# A minibinder against an alpha-galactosidase CBM13 domain-containing protein

The starting design was a 78-residue minibinder that laid its β-strands against a largely β-stranded surface of an alpha-galactosidase CBM13 domain-containing protein from Actinomycetes.

Target sequence, possibly a single domain of that protein: MAAPSAGTYAMRVRYANPEQSAATHYNPDPLARHADISVNGAAAQRVLFPHTFHDNNFWELTVPVRLAKGANTVRFSAAELPNFDGVTYASETFPGILLRSQYAP

Starting binder: LTVRLYRLSDDGGFTVTARADDDDRLYRVYYNQVLARLDDLVTVHLVVEDPDTGRIYQVQGVFDAATRESLSYEVYRV

Co-folded model of the target and the binder:
């Protein structure tokens, strides 16, 4: 992942998560899927990926990240976490990551 | 739909309001959850209801915890 300048970026992660939680309402149950995300070998941050309600329904999760100018390594790890489905995590798709300009205060 | 994140509590929680664009009526907030955080930036997932229609919306927004203002948000209708 390449950044035009050092700074804080909105990393948009496109994903689908059809995993049903035990909740039967529009309650965003914390049983959503997890991924640990680390940048350039820094300490990983756990990020929650909510249920998208359908297996072909892709949402974009916006993750704030600190990037250096030039090449950056963004690592996703889910196999190290308590998992809620064991089945669908292996099939989760990250078809693209978009960078936006730094957030202004 | 207009969403504002107003206050973070001492324990890192927050108060959020969601209001209609046309008449500023207050939406009911069923749930909010932090999905990601970097320093003062937080990504929050909200579930809100329009009290007039009963429609449920999923909202994801990025907020600045220091200023407690929304930076951006997206709305998905359920």
């Amino acid at each position: 992942m390449a950044a035009p300048s050092a700074g804080t970026y909105a990393m948009r992660v496109r994903y689908a998560n059809p995993e049903q939680s035990a909740a039967t309402h529009y309650n965003p149950d914390p049983l959503a899927r997890h991924a640990d995300i680390s940048v350039n070998g820094a300490a990983a941050q756990r990020v929650l990926f909510p249920h998208t309600f359908h297996d072909n329904n892709f949402w974009e999760l916006t993750v704030p990240v600190r990037l250096a100018k030039g090449a950056n390594t963004v690592r996703f790890s889910a196999a190290e976490l308590p998992n809620f489905d064991g089945v669908t995590y292996a099939s989760e798709t990250f078809p693209g990551i978009l960078l936006r300009s730094q957030y202004a205060p | 739909l207009t969403v504002r994140l107003y206050r973070l509590s001492d324990d890192g929680g927050f108060t959020v309001t969601a209001r209609a664009d046309d008449d500023d009526r207050l939406y009911r907030v069923y749930y909010n959850q932090v999905l990601a955080r970097l320093d003062d930036l937080v990504t929050v997932h909200l579930v809100v209801e329009d009290p007039d229609t009963g429609r449920i919306y999923q909202v994801q927004g990025v907020f600045d915890a220091a200023t407690r203002e929304s930076l951006s948000y997206e709305v998905y209708r359920v």

All structures were generated by a model, and the effects on binding were predicted from those interfaces rather than measured.

On binder strand 3, L35 formed a backbone hydrogen bond with target L48 and lay against target L48, P50 and L61. Binder A36 touched target V47, binder L38 covered target P64, V65 and R66, and binder D39, in the following loop, made a salt bridge to that arginine. Strands 4 and 5 extended the interface toward target F53, W59 and T62, while E74 on strand 6 paired with target R12.

Each new design was made from, and compared with, the best one so far, called the incumbent. All mutations were in the binder.

## Strands 3 and 4 at the target's prolines

L35E with L41A came out far behind the starting design in the prediction. Binder L35 had occupied the nonpolar patch around target P50, and L41 on strand 4 had rested on target P64. The mutant could not be placed reliably, so its contacts were unknown. Burying a glutamate is costly and alanine covers less surface than leucine, so either mutation could have contributed.

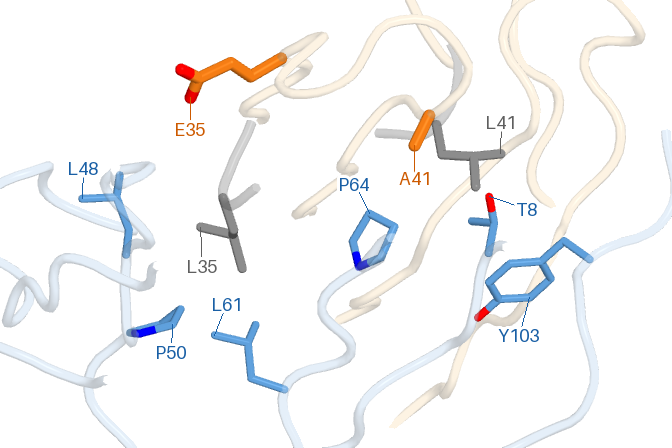
L35E and L41A laid onto the earlier design's pose near target L48, P50, L61 and P64, with old side chains gray, new ones orange and target residues blue. Only one of the repeated predictions is pictured each time, with dashes for its possible hydrogen bonds; the discussion ignores those that don't recur across predictions.

Pairing L38Q with H45V gave a large predicted loss. Binder L38 had lain across target P64, V65 and R66, and H45 on strand 4 against target P50. Again no trustworthy pose emerged. A polar amide may have suited the leucine's site poorly, or valine may have failed to replace the histidine ring. The starting design remained the incumbent.

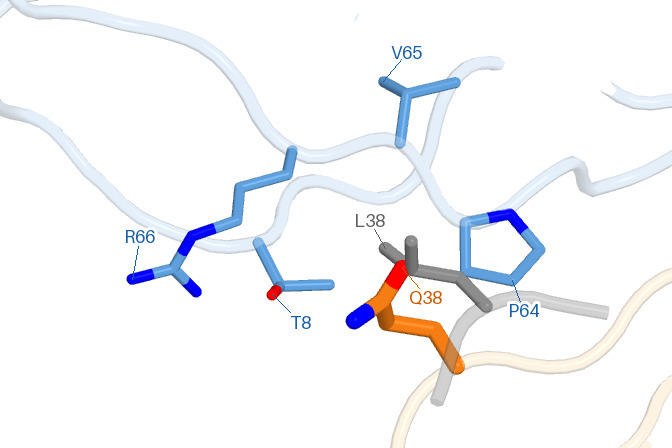
L38Q with target T8, P64, V65 and R66.

## Strands 5 and 6 and the periphery

S72D, on strand 6, left the prediction essentially level. The serine had no persistent partner, whereas the aspartate formed a salt bridge with target R12. The binder also shifted: among other changes, its Q60 lost hydrogen bonds to the backbone of target E60 and T62 and gained one to target Y15. These exchanges may have offset the new charge pair, and the mutation was not kept.

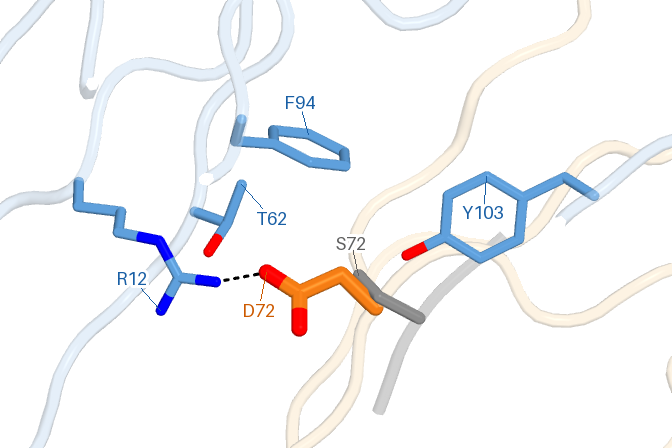
S72D with target R12, T62, F94 and Y103, the old binder laid onto the new pose.

With Q60L, on strand 5, the modelled interaction got stronger. The glutamine had hydrogen-bonded to target E60 and T62 and touched target L61. Leucine gave up those bonds and nestled against target P50, W59 and L61. Elsewhere, binder T43 reached target L61, and binder Q33 left target L48.

A polar group must shed water to enter an interface, and its hydrogen bonds do not always repay that cost. This nonpolar patch probably suited a hydrocarbon side chain better. The Q60L design became the incumbent.

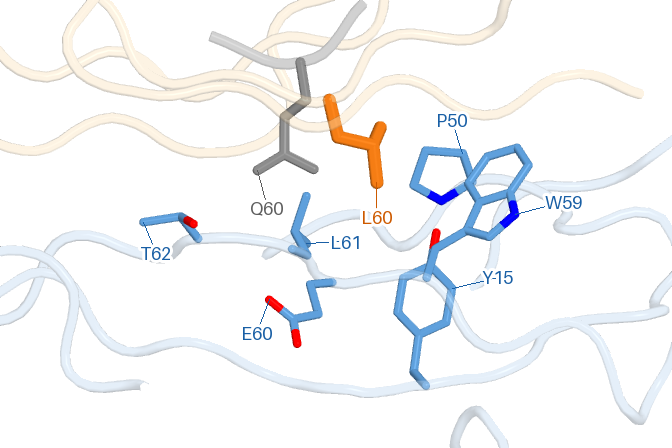
Q60L among target Y15, P50, W59, E60, L61 and T62.

Adding V3L and Y73E brought a predicted gain. Neither binder position 3, in a loop, nor 73, on strand 6, touched the target consistently before or after, so the contacts did not explain the result. Both mutations were carried forward.

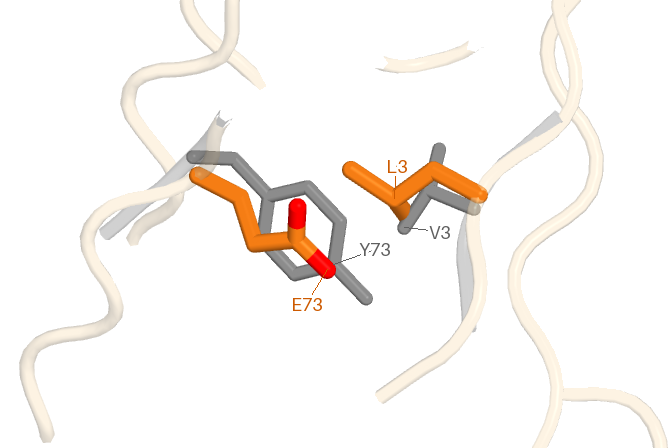
Y73E and V3L, with no target residue near enough to draw.

The design carrying H45I and Y76A fell far behind in the prediction and was dropped. In the incumbent, binder H45 met target P50, while Y76 on strand 6 leaned on target W59 and hydrogen-bonded to the backbone of target E60. The mutant had no dependable placement. Alanine could supply neither the tyrosine's ring nor its hydroxyl, a plausible cause, but the earlier design that replaced H45 had also lost its defined pose.

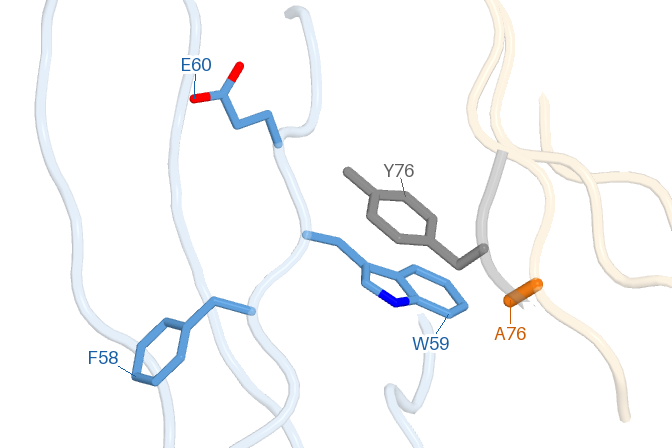
Y76A beside target F58, W59 and E60.

L1G together with Q58H came out ahead in the prediction. The binder's first residue had no lasting target contact in either form. On strand 5, histidine lay against target F53 and W59, as glutamine had, though the pose moved. A flat imidazole ring may fit those aromatic neighbours better, but its effect could not be separated from that of L1G. Both entered the incumbent.

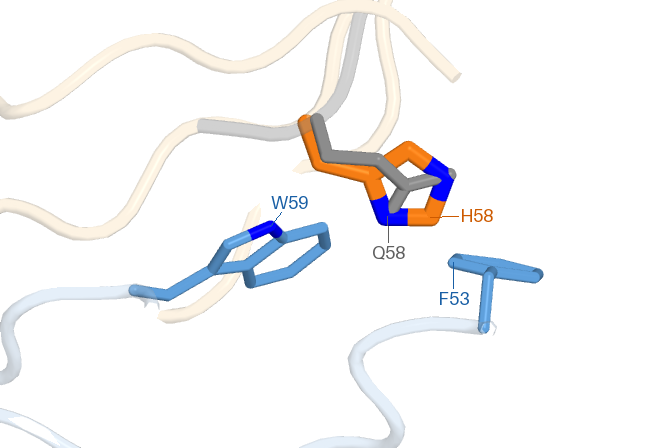
Q58H beside target F53 and W59.

R19V and R68N strengthened the modelled interaction, and both were kept. Binder positions 19, on strand 2, and 68, in a loop, lacked regular target partners before and after. The binder repositioned, bringing its L71 onto target Y103 and taking its V62 off target F94. An indirect effect was possible, but the mutated residues' own contacts offered no explanation.

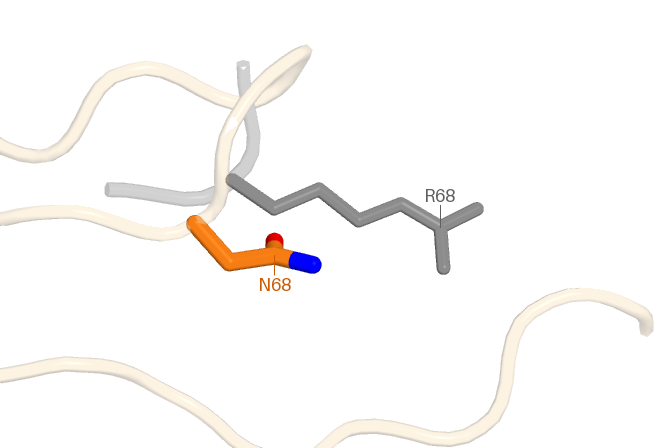
R68N, with no target residue within drawing distance.

## Strand 3 and its adjoining loop

The combination of R37E and D39T produced a predicted loss. Binder R37 had only grazed target Q45, and the glutamate made a backbone hydrogen bond to it. Threonine at 39, however, lost the salt bridge to target R66. As the pose shifted, binder Q33 and L71 also left target L48 and Y103, respectively. The missing charge pair may have outweighed the new bond, and the incumbent stood.

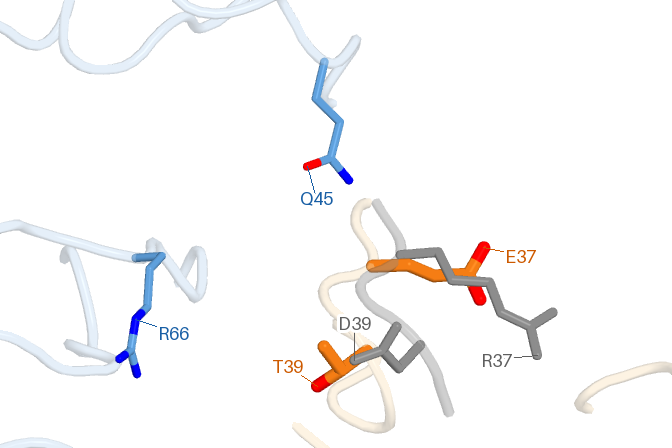
R37E and D39T with target Q45 and R66.

With A36G and D39N, the modelled interaction got weaker, and neither was kept. Alanine had sat against target V47, whereas glycine merely brushed target R46 in a shifted pose. Asparagine, similar to aspartate in shape but neutral, did not hold target R66. Both replacements of binder D39 thus pointed toward a useful negative charge, although neither was tested alone, and glycine could also have loosened the strand.

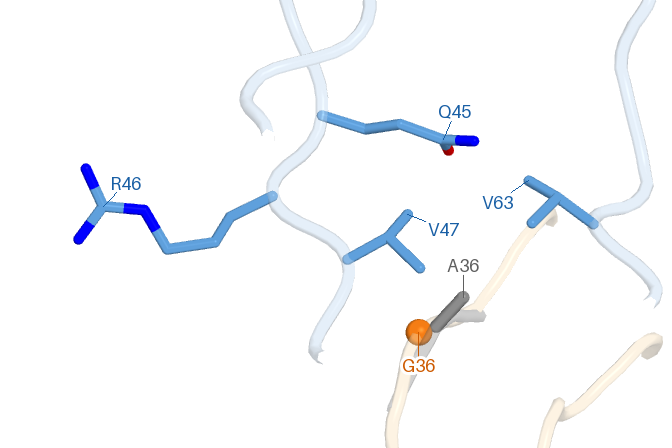
A36G near target Q45, R46, V47 and V63.

## Strand 5 over the target's sheet

L60M plus V62T led to a large predicted loss. Methionine retained the leucine's contacts with target W59 and L61 and also reached target Y15 and P50. At binder position 62, valine had packed against target T62, but threonine hardly met it. Binder V78 also lost touch with target W59. The cost may have come from ordering a flexible methionine or from replacing a valine methyl with a hydroxyl. Despite the wider reach at position 60, the design was discarded.

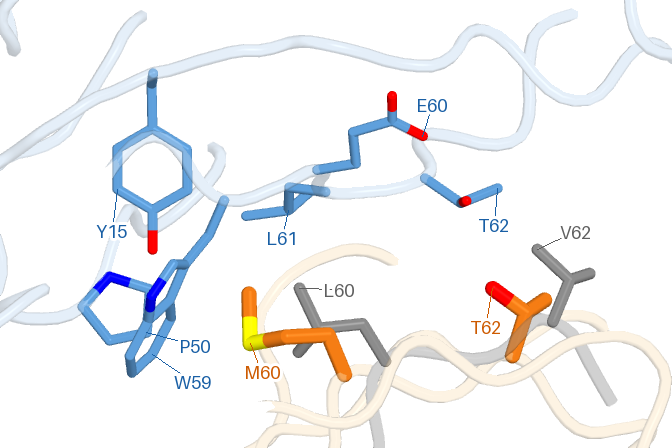
L60M and V62T with target Y15, P50, W59, L61 and T62.

## Strand 3 along the target's backbone

L35K and R37K put the design far behind the incumbent in the prediction. Binder position 35 lost its backbone hydrogen bond to target L48 and its packing on target L48 and P50, forming a salt bridge with target D29 instead. Binder K37 only skimmed target Q45 and P64. The pose changed, bringing binder Y30 and Y31 onto target Y26 and P28. The new charge pair appeared to be poor compensation for the strand pairing, and the mutations were set aside.

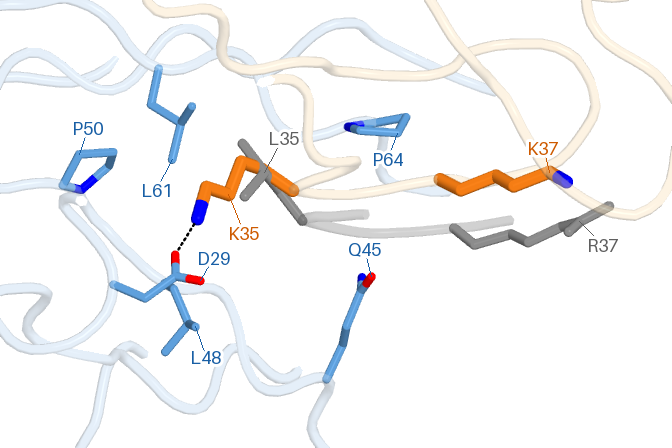
L35K and R37K with target D29, Q45, L48, P50 and P64.

A predicted loss followed from L35I with Y76L. Isoleucine preserved the backbone bond to target L48 and the contacts with target L48 and P50, and added target L61. Leucine at 76 still touched target W59 but lacked the tyrosine's hydrogen bond to the backbone of target E60. That bond was a plausible factor, though the pose also shifted and binder T43, L71 and V78 lost contacts. The incumbent was unchanged.

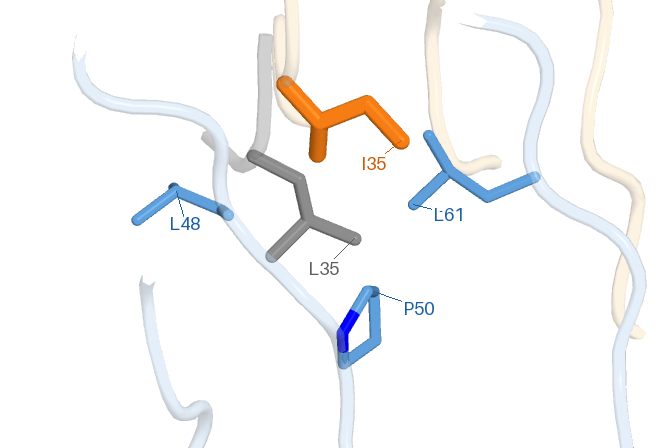
L35I against target L48, P50 and L61.

A36L alone made the modelled interaction much weaker and was rejected. Where alanine had touched target V47, leucine reached target Q45, V47, V63 and P64. The binder moved, and its L71 came off target Y103. The larger side chain probably disturbed a close fit between the strands. Together with the earlier glycine design, this suggested a site sized for a methyl group.

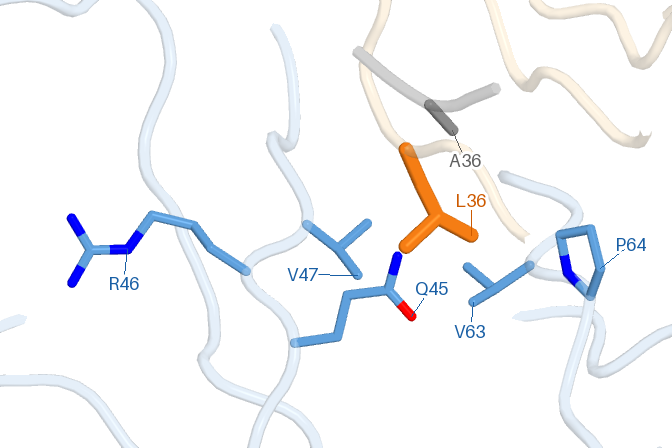
A36L among target Q45, R46, V47, V63 and P64.

V34Y combined with L35F came out far behind in the prediction, so neither was retained. Binder V34 had made glancing contact with target L48, and tyrosine found no stable partner. Phenylalanine at 35 still lay on target L48 and P50, but the backbone hydrogen bond was gone, as was binder Q33's contact with target L48. The added aromatic bulk may have interfered with strand pairing.

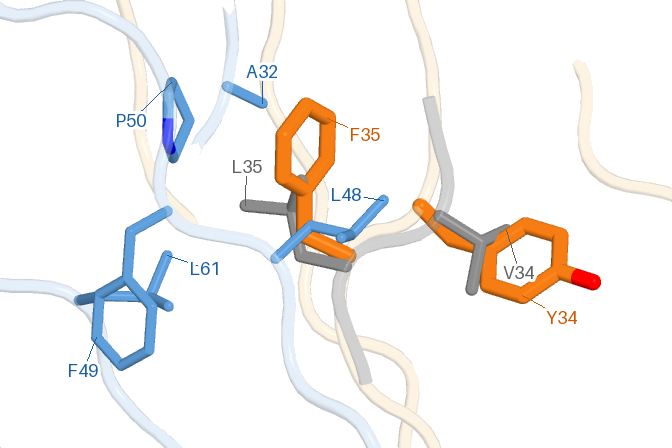
L35F and V34Y with target A32, L48, F49, P50 and L61.

L35F with S72T resulted in a large predicted loss, leaving the incumbent in place. Here phenylalanine kept both the packing and the backbone bond. Binder S72 had only lightly met target R12 and T62, whereas threonine settled on target F94, as did binder V62 and L71. Binder Q33 again lost target L48. A broken backbone bond therefore could not explain both L35F results. A poor fit of the ring was a reasonable inference, though each design carried another mutation.

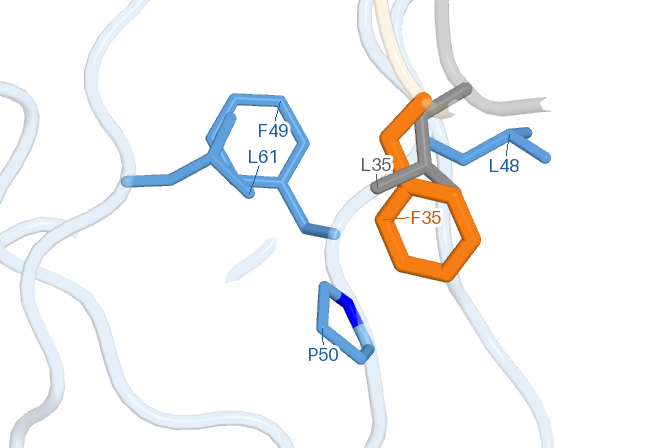
L35F with target L48, F49, P50 and L61.

## The whole interface

The best design carried L1G, V3L, R19V, Q58H, Q60L, R68N and Y73E. It came out far ahead of the start in the prediction, with a confidently modelled interface.

Its sequence: GTLRLYRLSDDGGFTVTAVADDDDRLYRVYYNQVLARLDDLVTVHLVVEDPDTGRIYHVLGVFDAATNESLSEEVYRV

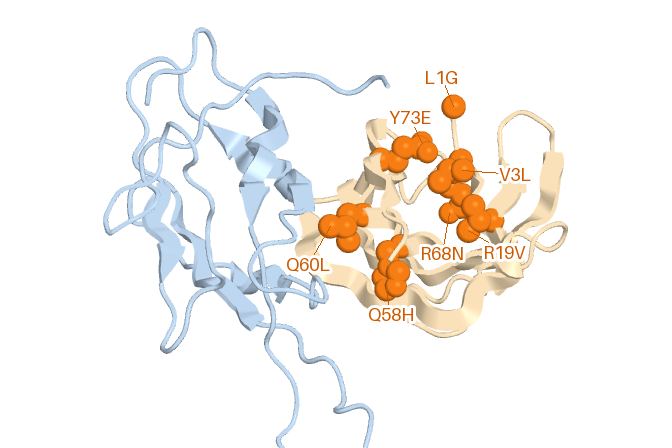
The final complex, with the target pale blue, the binder pale orange and side chains that differ from the start as orange spheres.

The predictions favored a binder whose strand 3 paired with the backbone of target L48, with leucine at 35, a small alanine at 36 facing target V47, leucines at 38 and 41 around target P64, and aspartate at 39 opposite target R66. Charged or aromatic residues at 35, bulk at 36 and neutral residues at 39 all accompanied predicted losses, although only A36L was isolated.

Across the rest of the binder's sheet, the clearest preference was for leucine over glutamine at 60, against target W59 and L61. Paired mutations gave more tentative support to binder H45 on target P50, binder H58 beside target F53 and W59, binder V62 on target T62, and binder Y76 for both ring packing and a hydrogen bond. Some predicted gains arose away from direct contacts and remained unexplained. Overall, the predictions favored closely fitted, mostly nonpolar side chains around an intact strand pairing, and disfavored trading that fit for extra bulk or a new salt bridge.